The target is an Smr domain-containing protein from Acetobacteraceae.

Target sequence: MPIPADSTDPHSPTDAAMTLLTRPARIHAILRQSSEHDGGLLDAVGASTEDRVLVVGGSTADLLCASVRRGCRAATGVCRAPAHPDAAEVVLAPRVASLEQAEEIACCARKALRQGSHEGRLAMRLRGAHPRHLARRLVSRLQALGYARLRLRHGAGQALVITGRFPVLSPVA

Starting minibinder sequence: EEEEEEEEEFEEFKKIISNYSEDQLIDLIDILLEEQTKESYKRAAFLLKKLLPNLNTEFEFDHEDKSIRLRKKASSQ

All structures and binding outcomes described here were computed, and none was tested by experiment.

## Variant 1: T57I

The replacement T57I altered the binder's first strand, where threonine lay against target V68. The variant showed better predicted binding and became the running best.

Isoleucine kept that contact, although binder L70 lost touch with target L64. Exchanging a hydroxyl for hydrocarbon probably suited the nonpolar valine while preserving the branched shape that strands favor.

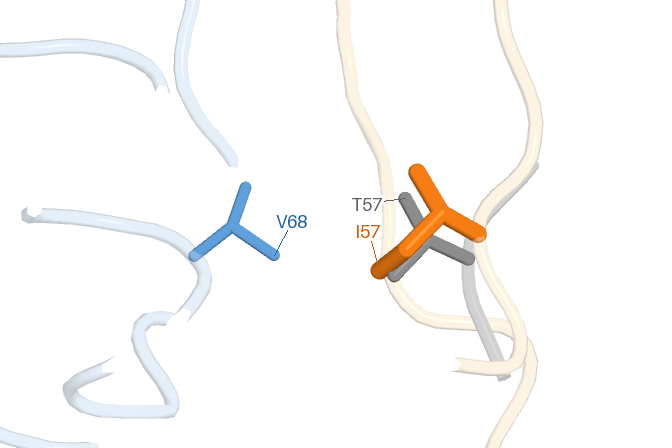
T57I beside target V68, with the old side chain in gray, the new one in orange and target residues in blue. Only one of the repeated predictions is pictured each time, with dashes for its possible hydrogen bonds; some don't hold up in repeat predictions, and the text doesn't count them.

## Variant 2: D23V and D27H

D23V and D27H replaced two aspartates in the binder's second helix, both hydrogen-bonded to target H37. The resulting complex was predicted to be about as tight as the running best, which was retained.

The binder settled differently, with V23 against target L31 and H27 against target L21. New packing may have offset the lost hydrogen bonds.

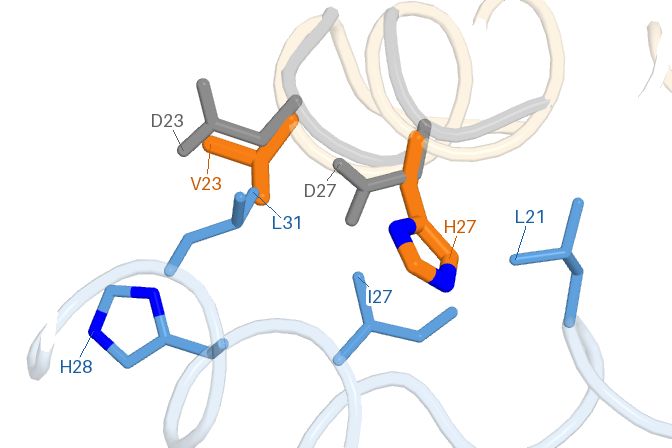
D23V and D27H near target L21, I27, H28 and L31, with the old binder overlaid on the new pose.

## Variant 3: D27K and D65V

D27K removed an aspartate bonded to target H37, while D65V changed a binder loop residue that grazed target V78. The pair was predicted to stabilize binding, and both replacements were carried forward.

K27 lay along target L31 and donated hydrogen bonds to the backbone of target I30 and Q33. V65 made no lasting contact, and binder E34 gained one with target C79. Lysine's long stem and terminal amine offer a plausible explanation, but neither replacement was tested alone.

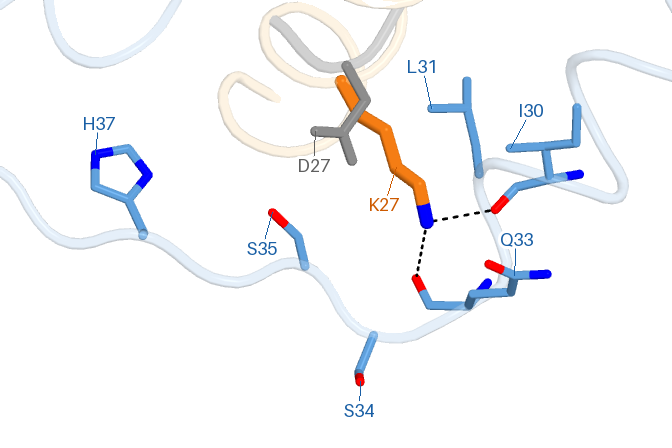
D27K among target I30, L31, Q33, S34, S35 and H37.

## Variant 4: L52F and L55H

L52F changed a binder loop leucine touching target C65, V68 and R69, and L55H changed a first-strand leucine that only brushed V68. The modelled hold was neither firmer nor looser, so neither was kept.

H55 met target V68 more fully, but F52 no longer touched target R69, and binder L51 lost target C65. The rings seem to have redistributed the packing without improving it.

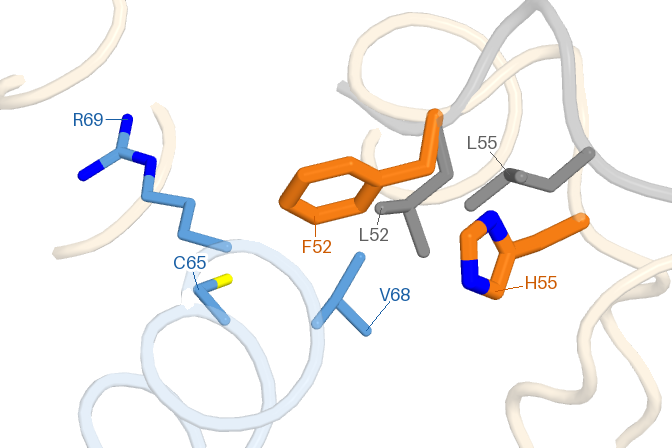
L52F and L55H near target C65, V68 and R69, with the old binder overlaid on the new pose.

## Variant 5: Q24M and D30Y

Q24M and D30Y both fell in the binder's second helix. Q24 had rested on target L31, while D30 touched target S59 and hydrogen-bonded to T60 and A61, including their backbone. The replacements severely undermined the predicted interaction and were discarded.

The binder could not be placed reliably. D30 sat at the start of a target helix, where exposed backbone amides welcome a small acceptor. Tyrosine probably could not fill that role, though Q24M may have contributed.

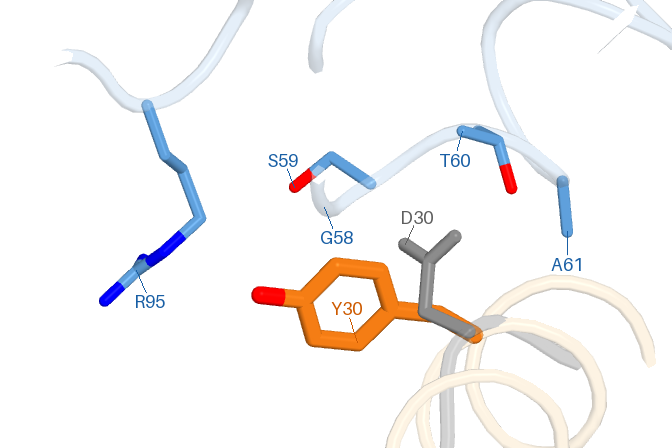
D30Y near target G58, S59, T60, A61 and R95.

## Variant 6: L28K and L70F

L28K replaced a second-helix leucine touching target I27 and L31. L70F replaced a second-strand leucine that touched target V68 and paired its backbone with target A75. Predicted binding was much poorer, and the variant was dropped.

K28 made no persistent contact, and binder Y20 and K27 lost target L31. F70 kept the backbone pairing and touched target S67, V68, A74 and A75. Lost nonpolar packing along the helix or crowding by the ring could each have been responsible.

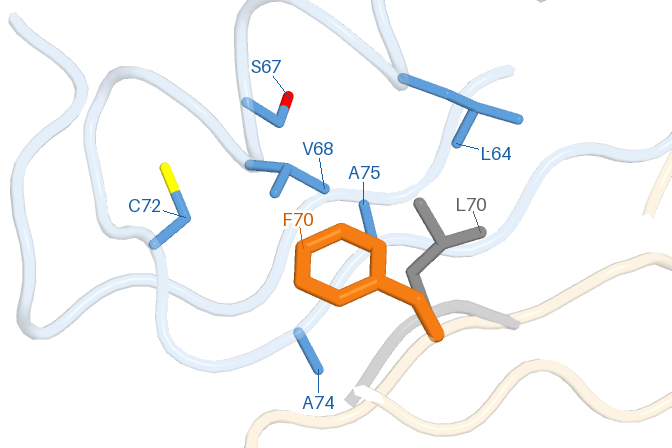
L70F among target L64, S67, V68, C72, A74 and A75.

## Variant 7: I26K

I26K altered a second-helix residue lying against target A61 and D62. The modelled complex was essentially no different in strength, and isoleucine stayed.

Lysine kept both contacts, reached target C65 and formed a salt bridge with target D62. However, it also approached the positive target R69, and binder D30 lost a hydrogen bond to target T60. These costs may have cancelled the new attraction.

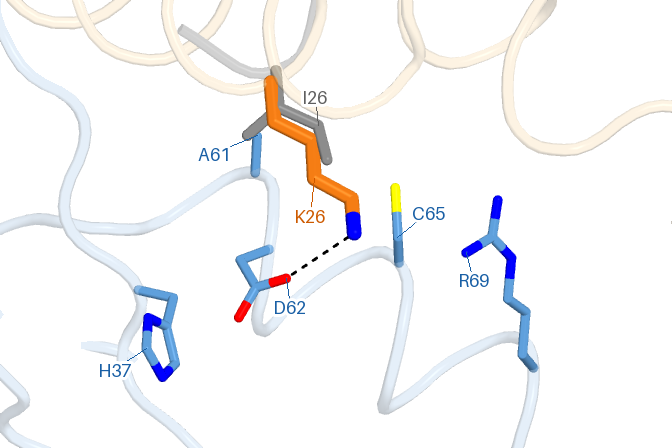
I26K among target H37, A61, D62, C65 and R69.

## Variant 8: D30N and L55Q

D30N removed the charge from the binder residue bonded to target T60 and A61, and L55Q replaced the leucine skimming target V68. The pair was neutral for predicted binding and was not adopted.

N30 preserved the bonds to the target backbone, though it lost a further bond to T60, and Q55 rested against target V68. A compact hydrogen-bond acceptor thus appeared to matter more at binder position 30 than a negative charge.

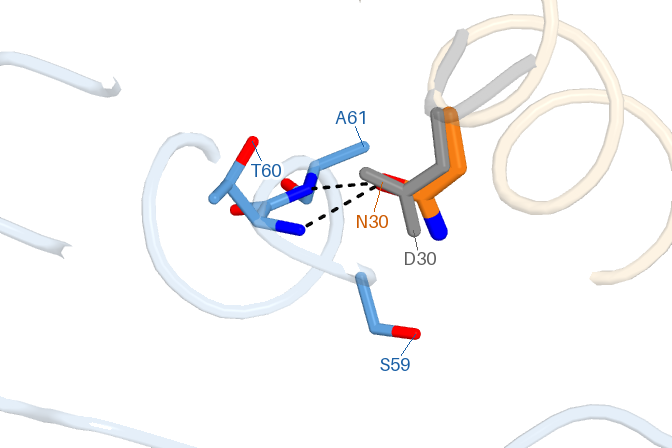
D30N beside target S59, T60 and A61.

## Variant 9: E12M

E12M changed a glutamate in the binder's first helix that had no regular contact with the target. The computed hold matched the running best, which remained in place.

Methionine found no partner either, and binder E34 lost touch with target C79. The added hydrophobic surface presumably had nothing to bury itself against.

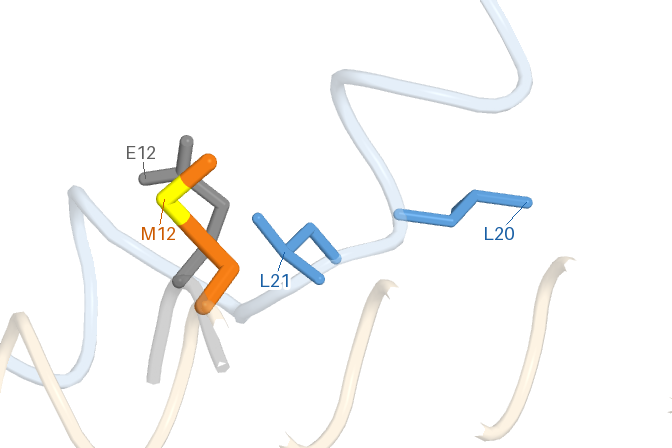
E12M with target L20 and L21.

## Variant 10: D30L and L52H

D30L replaced the binder aspartate bonded to target T60 and A61, while L52H replaced the loop leucine against target C65, V68 and R69. The predicted interaction was greatly weakened, and both were rejected.

No dependable bound arrangement emerged. Leucine's side chain cannot accept hydrogen bonds, so the result fitted the contrast between tyrosine and asparagine at position 30. A more polar residue at position 52 may also have hurt.

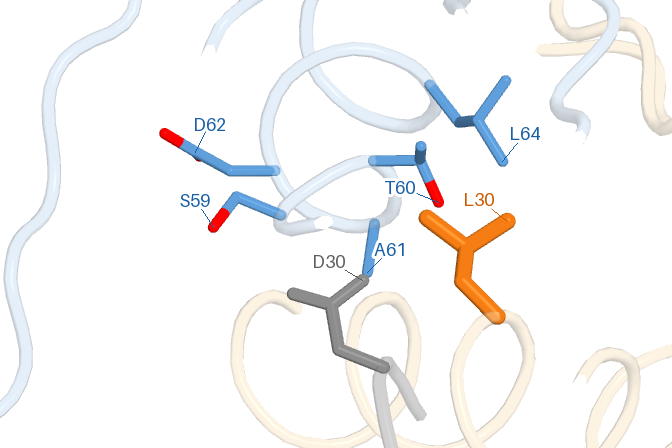
D30L near target S59, T60, A61, D62 and L64, with the variant overlaid on the earlier design's pose.

## Variant 11: D23I

D23I removed the second-helix aspartate that hydrogen-bonded to target H37. The variant showed poorer predicted binding and was set aside.

The binder moved, I23 only grazed target L31, and binder Y20 lost that leucine. A new salt bridge between binder E34 and target R95 did not rescue the design. The hydrogen bond had apparently been surrendered for too little packing, whereas the earlier D23V had come with D27H and several new contacts.

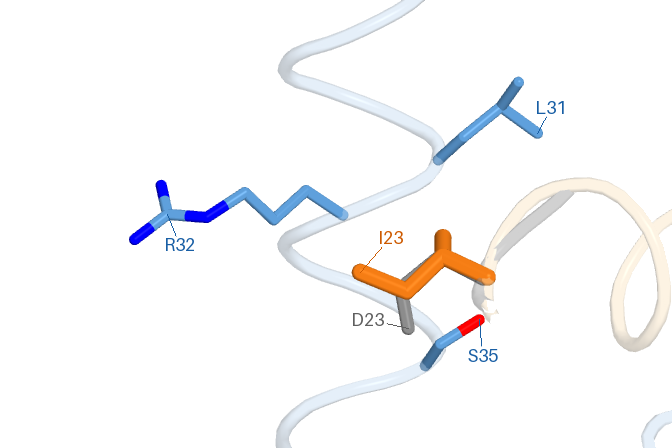
D23I near target L31, R32 and S35, with the old binder overlaid on the new pose.

## Variant 12: E22G and L33F

E22G and L33F lay near opposite ends of the binder's second helix. E22 had formed a salt bridge with target R69, and L33 had lightly touched target T60 and C79. The complex was predicted to be far looser, so the running best stood.

Glycine made no contact, while F33 pressed against target T60 and binder D30 lost its packing with target A61. Either the missing salt bridge or a ring wedged beside D30's site might have explained the decline.

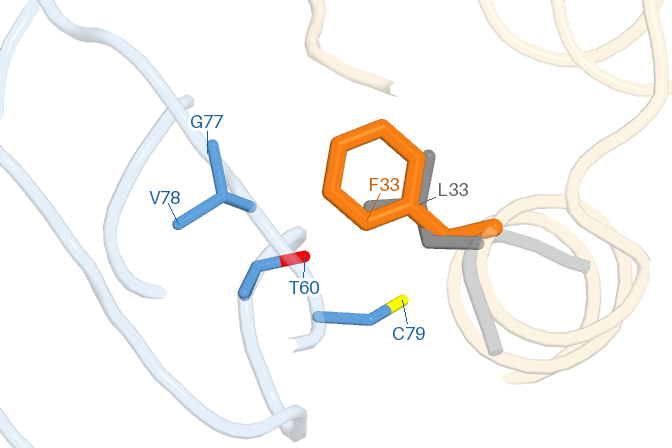
L33F near target T60, G77, V78 and C79.

## Variant 13: L33Y and I57F

L33Y enlarged the binder leucine at the edge of target T60 and C79, and I57F enlarged the isoleucine against target V68. The pair was strongly destabilizing in the prediction and was discarded.

Y33 met target T60, F57 still touched target V68, and binder Q36 gained target C79. These contacts did not explain the loss. A ring at position 33 had now twice accompanied a large decline, hinting at limited room.

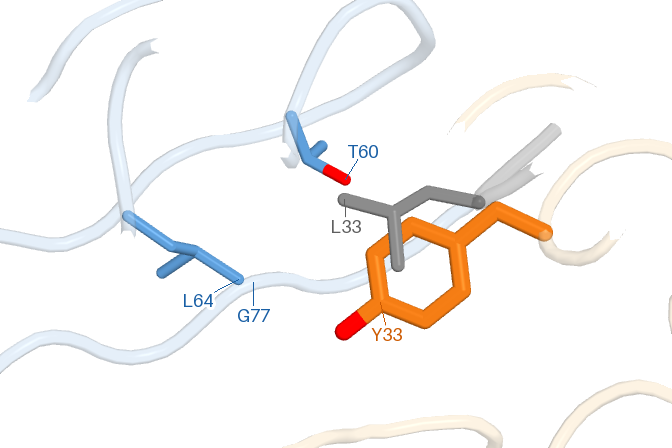
L33Y near target T60, L64 and G77.

## Variant 14: L28F and L70M

L28F changed the binder leucine against target I27 and L31, and L70M changed the one against target V68. The expected hold was much looser, and neither replacement was kept.

F28 additionally reached target I30, and M70 reached target L64. However, the binder was displaced, K27 left target L31, and D30 lost a bond to target T60. The extra packing may have come at the expense of the overall fit.

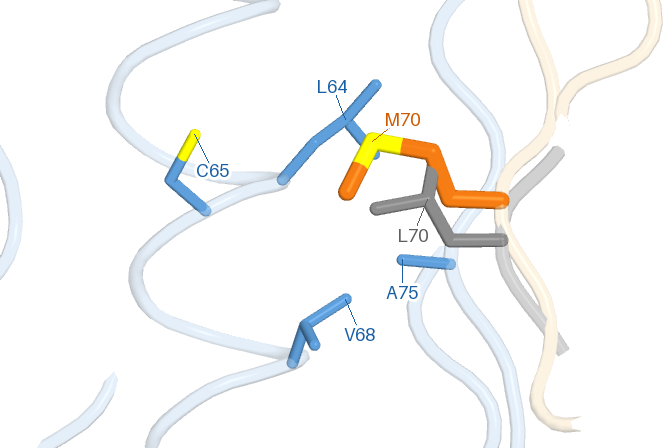
L70M among target L64, C65, V68 and A75.

## Variant 15: E22G

E22G alone removed the binder's salt bridge from that position to target R69. The predicted interaction was largely undisturbed in strength, and glutamate was retained.

The binder repositioned, and its I16, Y20 and L28 each lost a contact. Even so, the salt bridge appeared dispensable, which pointed to L33F, alone or in combination, as the source of the earlier pair's decline.

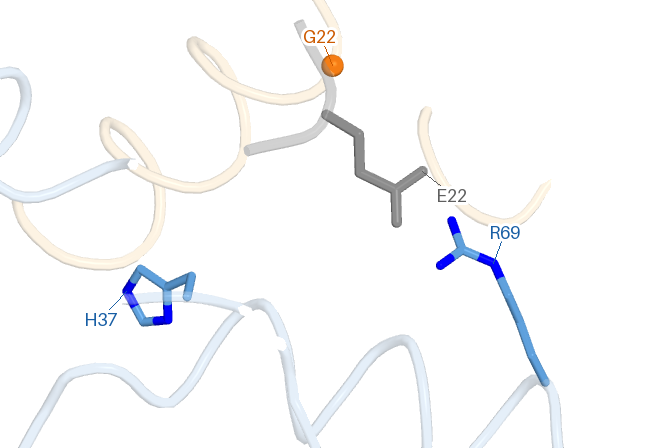
E22G near target H37 and R69.

## Variant 16: L55F and L70I

L55F and L70I changed both binder strands near target V68, which L55 had touched faintly and L70 more fully. The variant showed better predicted binding and became the running best.

F55 lay against target V68, while I70 touched both L64 and V68 and kept its backbone pairing with target A75. Binder E34 gained a salt bridge to target R95, although I57 lost target V68 and L51 lost target C65. A broad ring and a strand-favoring isoleucine probably fitted this nonpolar patch well, but their shares could not be separated.

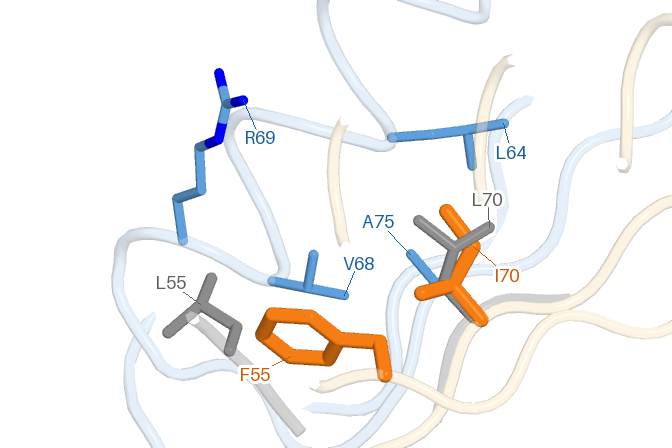
L55F and L70I beside target L64, V68, R69 and A75.

## Variant 17: I70K and K72R

I70K replaced the binder isoleucine against target L64 and V68, and K72R replaced a second-strand lysine bonded to the backbone of target G71. The modelled complex was far looser, and both were rejected.

In an altered binding position, K70 kept its pairing with target A75 but left the nonpolar patch, touching target A74 and bonding to the backbone of target C72. R72 had no stable partner. Losing both hydrophobic cover and the G71 bond probably accounted for the drop.

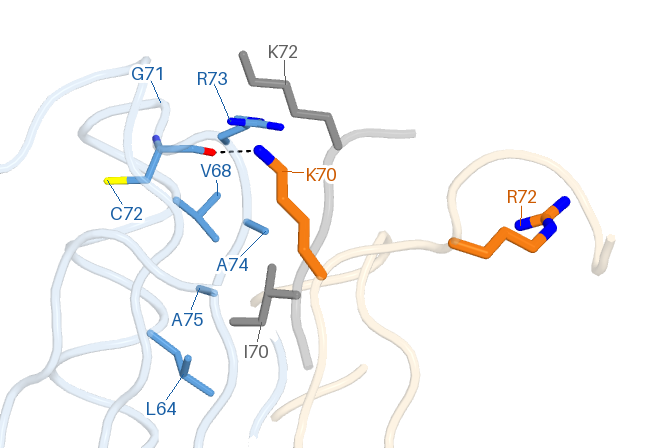
I70K and K72R among target L64, V68, G71, C72, R73, A74 and A75.

## What the target favors

The best design came from variant 16 and carried T57I, D27K, D65V, L55F and L70I. It was predicted to bind far better than the starting design, with a confidently modelled interface.

Final sequence: EEEEEEEEEFEEFKKIISNYSEDQLIKLIDILLEEQTKESYKRAAFLLKKLLPNFNIEFEFDHEVKSIRIRKKASSQ

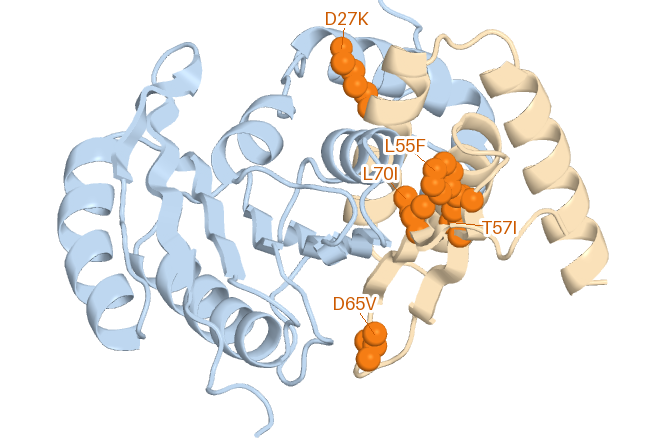
The final complex, with the target in pale blue, the binder in pale orange and side chains that differ from the start as orange spheres.

The predictions favored nonpolar cover over target L64, C65 and V68, supplied by binder L52, F55 and I70, with isoleucine preferred to threonine at nearby position 57. Alongside, binder positions 68 and 70 paired their backbone with target G77 and A75, and K72 bonded to target G71.

On the binder's second helix, they favored a small acceptor, aspartate or asparagine, at position 30 facing the backbone of target T60 and A61. Lysine at 27 suited target L31, aspartate outperformed isoleucine at 23, and leucine remained the safest choice at 28 and 33.

The changes to avoid, mostly inferred from paired replacements, were rings at binder position 33, hydrophobic residues at 30, lysine or phenylalanine at 28, and lysine, phenylalanine or methionine at 70. Extra contacts or salt bridges did not by themselves ensure better predicted binding.